User: The target is the DeoR-like transcriptional repressor C-terminal sensor domain-containing protein from Olsenella sp. oral taxon 809.

Target sequence: MSAAKAILGCSGLSAEEGLTTLVSHETSINALMLERSERHIIVADSGKLGANSSFCYGSPSQVDTLVTDASANPSLLESLLDAGVGTMMRVEVQND

Starting minibinder: SKAEKIMEKYLSELYSIIIKLRKAEKLSREERLKLVEKFFEILEKMPEEDNVKFVLNLGGMDLPKEFIEDFKEEGEKLQKKNGRKIIIFN

Modelled complex:
Amino acid sequence: MSAAKAILGCSGLSAEEGLTTLVSHETSINALMLERSERHIIVADSGKLGANSSFCYGSPSQVDTLVTDASANPSLLESLLDAGVGTMMRVEVQND
Amino acid sequence: SKAEKIMEKYLSELYSIIIKLRKAEKLSREERLKLVEKFFEILEKMPEEDNVKFVLNLGGMDLPKEFIEDFKEEGEKLQKKNGRKIIIFN
């Protein structure tokens, strides 16, 4: 049996509503990808943290690793950790 | 652990590539394809505990839509070359 890693974007990730997307038909597909994969890596720039979009498809505890940028608000990161996000990476991108 | 640090290094590199591609309105097609190729090279280097299958969902990463095909083409090349399964969604 093989383990699957999922690398996913999102429209929003908040402690209150979890992972959200703008597109209704993506809700079921995104939820299924979380169900079928064992490790969930979420890529979301800092502007998406604390944001809520139209359709929820996953909880914060389903995020094993959050990859975001150095502008991420520390208070929002702490609330996401409290909500169950596994690990967090703040990436400093040097190119414009 | 060491495996976690290696994973973090490669995830940081992938994120940087995503940011560069997001700005791709100013990149030539050749430059874009090089970044997409590098993205998949990094995926190949990620530590594997078992026969890991990747699910890559580009939706929500704010990439230009024309790049989705570039990602699908490069992913297919890697599957033929290495047998590693990469499923790409938009």
């Amino acid at each position: 049996m093989s383990a699957a890693k999922a690398i996913l974007g999102c429209s929003g990730l908040s402690a209150e509503e979890g992972l959200t997307t703008l597109v209704s038909h993506e809700t079921s597909i995104n939820a299924l990808m979380l169900e079928r994969s064992e490790r969930h890596i979420i890529v979301a720039d800092s502007g998406k943290l604390g944001a809520n979009s139209s359709f929820c498809y996953g909880s914060p505890s389903q995020v094993d690793t959050l990859v975001t940028d150095a502008s991420a608000n520390p208070s929002l990161l702490e609330s996401l950790l409290d909500a169950g996000v596994g690990t967090m990476m703040r990436v400093e991108v040097q190119n414009d | 652990s060491k495996a976690e640090k290696i994973m973090e290094k490669y995830l940081s590199e992938l994120y940087s590539i995503i940011i560069k591609l997001r700005k791709a309105e100013k990149l030539s097609r050749e430059e874009r394809l090089k970044l997409v190729e590098k993205f998949f090279e990094i995926l190949e280097k990620m530590p594997e505990e078992d026969n890991v299958k990747f699910v890559l969902n580009l939706g929500g990463m704010d990439l230009p839509k024309e790049f989705i095909e570039d990602f699908k083409e490069e992913g297919e090349k890697l599957q033929k070359k290495n047998g590693r399964k990469i499923i790409i969604f938009n």

Advisor: Every structure and every effect on binding described here comes from computation, not experiment.

User: The first mutant combines K53S, F54Y and I87Q. In the binder's first strand, K53 touches target A4 and pairs backbones with target K5, while F54 lies against that lysine. I87, in the second strand, has no stable contact. What happens?

Advisor: This is a predicted gain, and the mutant becomes the incumbent. S53 pairs backbones with target A4, Y54 stays against target K5, and Q87 makes no lasting contact. Removing a positive charge near the target's lysine may help, but no single mutation can take the credit.

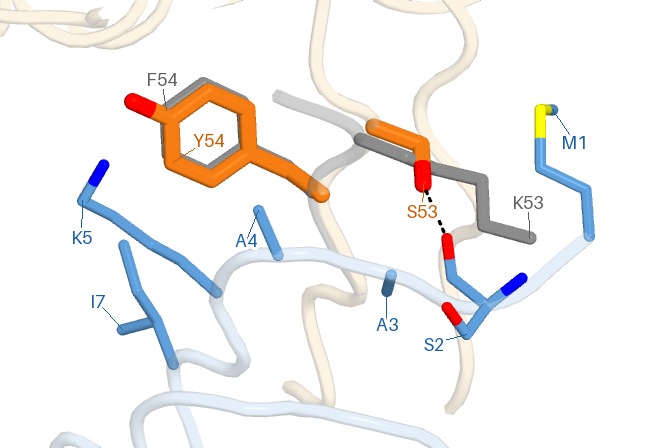
K53S and F54Y near target A4 and K5, with old side chains gray, new ones orange and target residues blue. Here and below, any dashes link polar atoms that lie close in one sampled model; the discussion ignores those that don't recur across predictions.

User: What about G60T? This loop glycine's backbone hydrogen-bonds to target K48.

Advisor: It is predicted to be harmful. T60 bonds to target G9 and C10, but the K48 bond disappears, and binder M61 leaves target G9 and V43. The loop probably needs glycine's small size or backbone freedom.

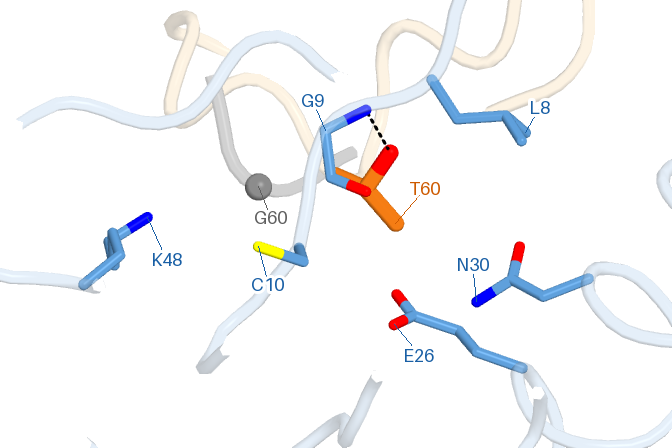
G60T with target G9, C10 and K48.

User: Next come Y15Q, G59Q and K85L. Y15, on the first helix, covers target V43, V67, T68, D69, V91 and V93 and hydrogen-bonds to target D45. In the loops, G59 grazes target G9 and C10, and K85 has no regular partner.

Advisor: The result is a large predicted loss. Q15 retains only target V67 and V91, Q59 meets target E26, and L85 stays unengaged. Removing the ring from a largely hydrophobic patch is the likeliest cause, though it is not isolated.

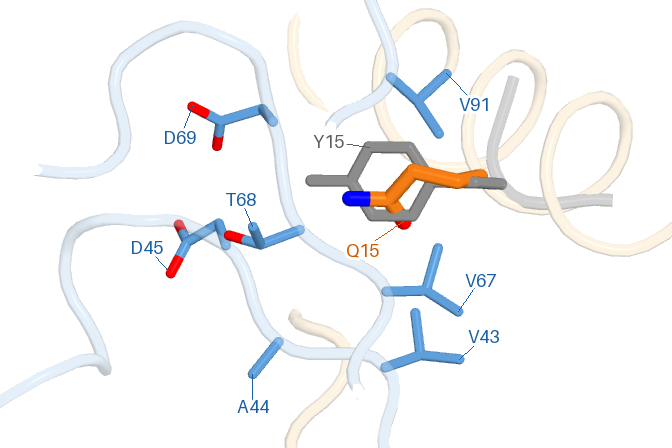
Y15Q with target V43, D45, V67 and V91.

User: And N57K? This first-strand asparagine pairs backbones with target I7 and G9, touches target L8 and M33, and hydrogen-bonds to target N30.

Advisor: A predicted gain makes this the new incumbent. K57 keeps the pairing and packing but trades the N30 bond for a salt bridge with target E26. Lysine seems to suit the site because its long carbon chain can lie on hydrophobic residues while its charged tip reaches the acid.

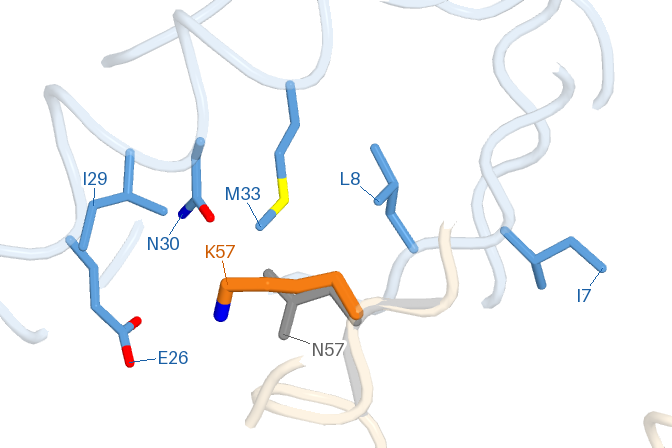
N57K with target L8, E26, N30 and M33.

User: Now K57D, G59F and M61I. K57 bridges to target E26, G59 skims target G9 and C10, and loop residue M61 touches target I7, L8, G9 and V43.

Advisor: Together they are predicted to be very harmful. D57 loses the salt bridge, F59 finds no steady partner, and I61 keeps only target L8 and V43. Binder G60 also releases target K48. An acid near target E26 is a plausible problem, as is a disturbed loop.

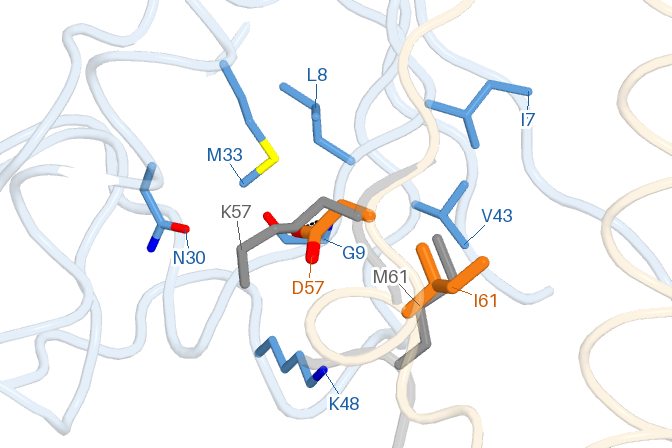
K57D and M61I with target I7, L8, G9 and V43.

User: How do K26E, V55I and M61L fare? Binder K26 is a loop residue with no stable contact. V55, in the first strand, pairs backbones with target K5 and I7 and touches target A6 and M33. M61 rests on target I7, L8, G9 and V43.

Advisor: They are predicted to be helpful, and all carry forward in the incumbent. I55 keeps the pairing and now sits against target A4, A6 and R36. L61 touches only target V43, and binder E26 has no steady partner. Isoleucine's extra carbon may fill the space beside the strand better, though this mutant alone cannot show that.

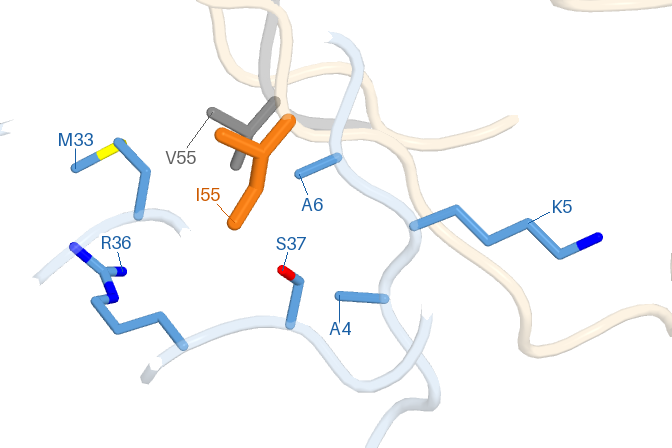
V55I with target A4, A6, M33 and R36.

User: Consider E8M, L11D and L56K. On the first helix, E8 touches target M89, and L11 touches target I41 and M89. In the first strand, L56 lies against target I7.

Advisor: The predicted loss is large, and no reliable binding arrangement emerges. With no contacts to read, the reason is a guess, but charging two hydrophobic positions would make them costly to bury.

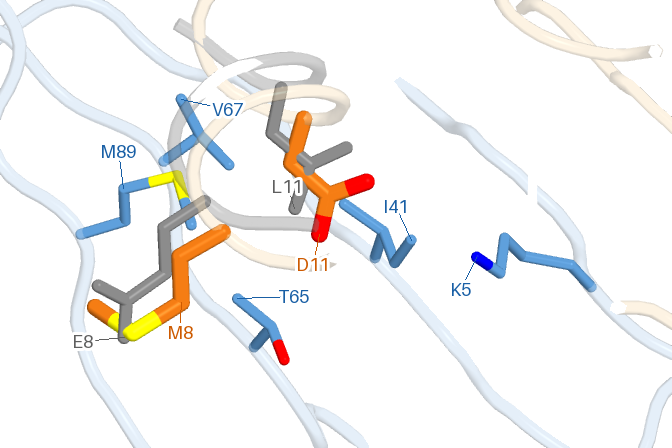
L11D and E8M with target I41, V67 and M89.

User: What of I6T, S12A and R22N, all on the first helix? I6 has no consistent contact, S12 touches target V91, and R22 forms a salt bridge with target D45.

Advisor: That set is predicted to be harmful. T6 stays uninvolved and A12 still touches target V91, but N22 has no partner. Binder Y15 also moves its hydrogen bond from target D45 to D69. Leaving D45 without these partners may explain the loss.

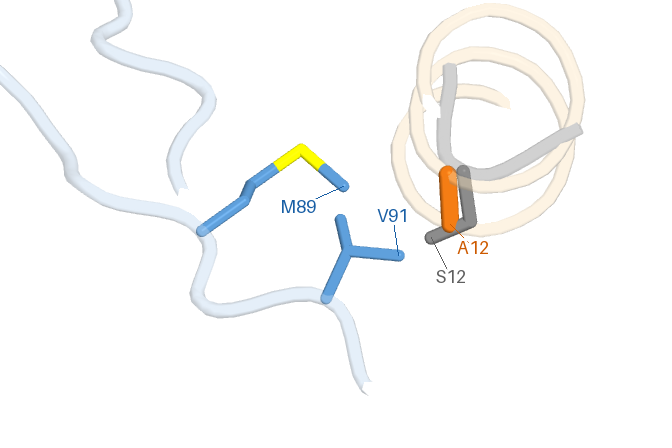
S12A with target M89 and V91.

User: Suppose I55V restores the valine. I55 touches target A4, A6 and R36.

Advisor: Reverting brings a predicted loss. V55 keeps the backbone pairing and touches target A6 and M33, but gives up A4 and R36. Binder E48 also loses a salt bridge to target K5. This isolates a benefit from isoleucine, probably through fuller packing.

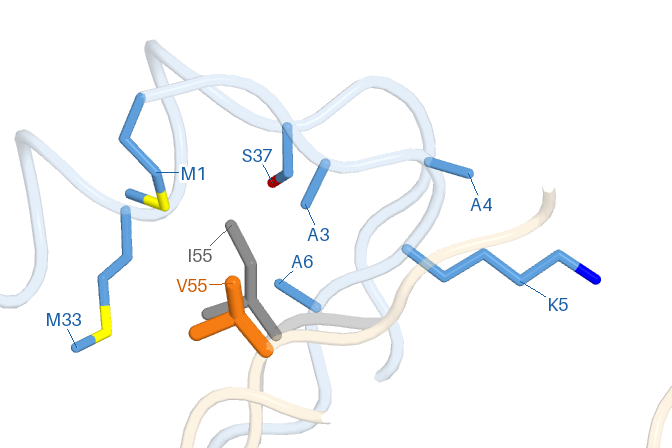
I55V with target A4, A6 and M33.

User: And next door, L56V? The leucine touches target I7.

Advisor: The mutation is predicted to be harmful. V56 still meets target I7, but binder Y54 no longer does, and binder S53 shifts its pairing from target A3 to A4. Leucine's longer reach may help seat the strand.

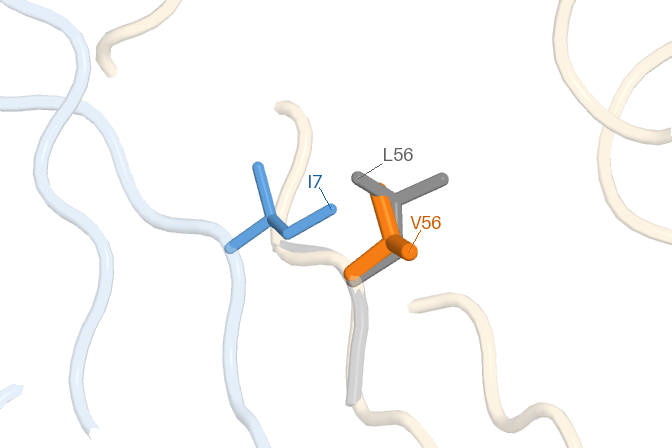
L56V with target I7.

User: Take V52I, L61M and F89W. First-strand V52 touches target K5, L61 touches target V43, and second-strand F89 touches target M33.

Advisor: They add up to a predicted loss. I52 moves to target A4, M61 exchanges target V43 for I7 and L8, and W89 stays on target M33. Binder E48 loses its bridge to target K5, which may matter, but the contacts single out no one mutation.

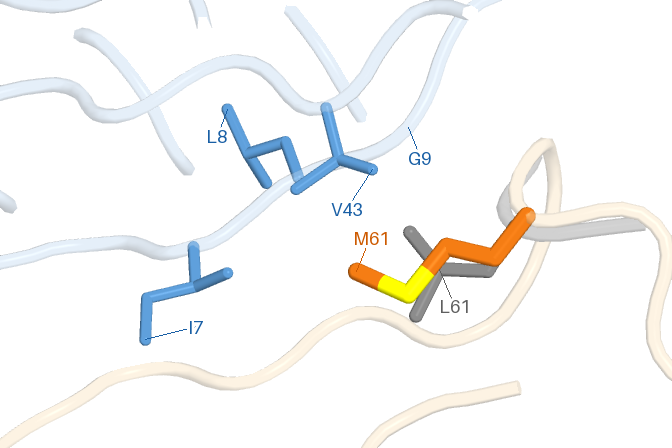
L61M with target I7, L8 and V43.

User: What does V52Y do alone? The valine rests against target K5.

Advisor: It is predicted to be harmful, even though Y52 touches both target A3 and K5. Binder E48 stops packing against K5, so the ring may crowd that corner.

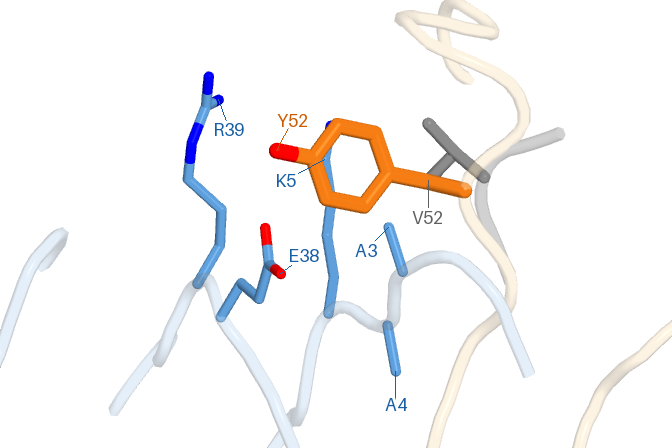
V52Y with target A3 and K5.

User: How about E8Q, R22Y and L56A? E8 touches target M89, R22 bridges to target D45, and L56 touches target I7.

Advisor: Here there is a large predicted loss, and the binder cannot be placed with confidence. Removing a salt bridge while shortening a hydrophobic side chain could weaken both helix and strand contacts, but their shares are unknown.

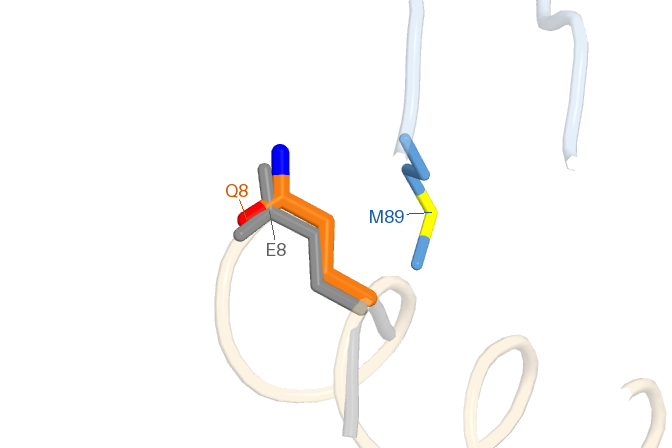
E8Q with target M89.

User: Then E48F? This loop glutamate lies against target K5 and forms a salt bridge with it.

Advisor: A predicted loss follows. F48 touches target K5 and R39 but cannot make the bridge, and binder S53 loses its pairing with target A3. This basic patch appears to prefer an acid to a ring.

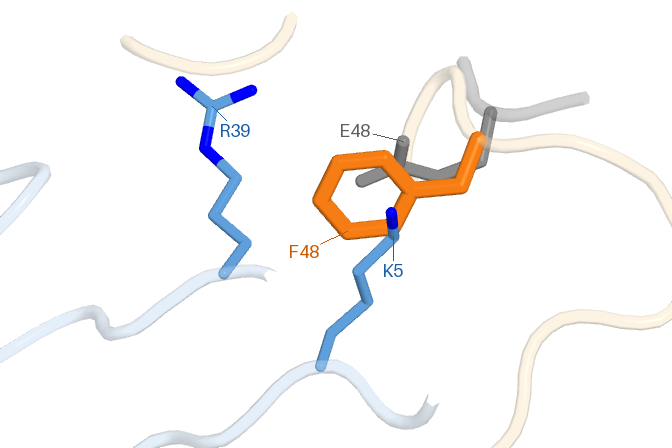
E48F with target K5 and R39.

User: What about E8P, V52I and G59L? E8 touches target M89, V52 touches target K5, and G59 only brushes target G9.

Advisor: The combination is predicted to be very harmful, leaving no trustworthy model of the complex. Proline may disrupt the first helix, and leucine may strain the loop, but neither effect is isolated.

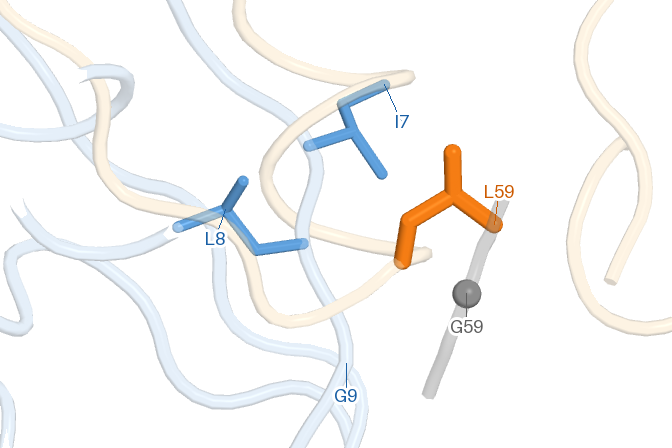
G59L laid onto the incumbent's pose, near target I7, L8 and G9.

User: Next are E48D, K57L and F89K. E48 bridges to target K5. K57 pairs with target I7, touches target L8 and I29, and bridges to target E26. F89 lies on target M33.

Advisor: These give a large predicted loss. D48 hardly reaches target K5, and K89 hardly reaches target M33. L57 keeps the pairing and touches target L8, N30 and M33, but cannot bridge to E26. Weaker charge pairing and the missing aromatic ring probably both contribute.

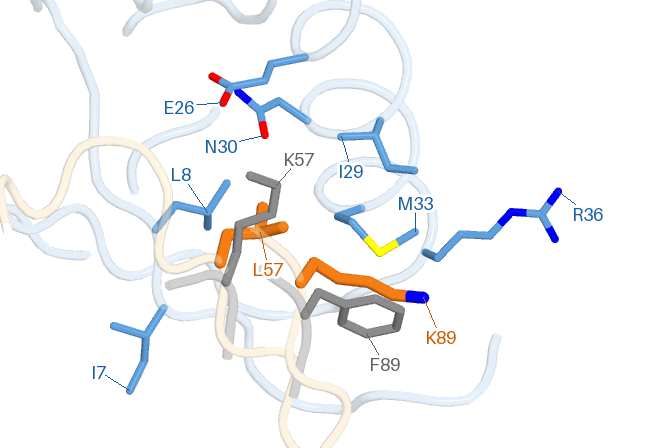
K57L and F89K with target L8, E26 and M33.

User: And Y15L, I19V and G60T? Y15 covers the patch around target V67 and bonds to target D45. I19, on the same helix, touches target V93. G60's backbone bonds to target C10 and K48.

Advisor: The mutant is predicted to be very harmful. L15 covers the same patch without the D45 bond, and V19 still touches target V93. T60 bonds to target G9 and C10 but drops K48, and binder E48 leaves target K5. G60T is unfavorable alone, and losing tyrosine's hydroxyl may add to the cost.

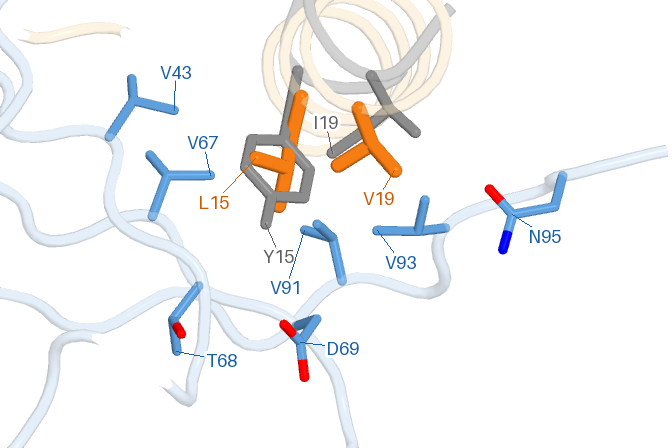
Y15L and I19V with target V43, V67, V91 and V93.

User: Which design is best overall, and what does this target want?

Advisor: The best is the incumbent carrying K26E, K53S, F54Y, V55I, N57K, M61L and I87Q. It is a large predicted gain over the start, with a confidently modelled interface.

Final sequence: SKAEKIMEKYLSELYSIIIKLRKAEELSREERLKLVEKFFEILEKMPEEDNVSYILKLGGLDLPKEFIEDFKEEGEKLQKKNGRKIQIFN

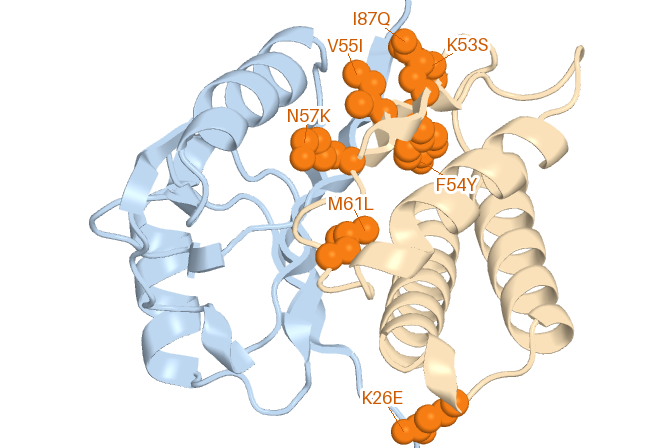
The whole final complex, with the target pale blue, the binder pale orange and side chains that differ from the start as orange spheres.

The predictions favor a binder strand that pairs with the target's backbone at A3, K5 and I7. Along it, single mutations support isoleucine at 55 for hydrophobic packing, leucine at 56 against target I7, lysine at 57 to reach target E26, and valine over tyrosine at 52. In the flanking loops, they support glutamate at 48 beside target K5 and glycine at 60, whose backbone bonds to target K48.

Evidence elsewhere comes from combined mutations and is less certain. It favors hydrophobic L11 against target I41 and M89, aromatic Y15 across target V43, V67, V91 and V93 with its hydroxyl toward D45, positive R22 beside that same acid, and aromatic F89 on target M33.

The predictions argue against charging the hydrophobic positions, shortening side chains at 55 and 56, replacing the loop glycines with bulkier residues, and giving up salt bridges in exchange for extra packing.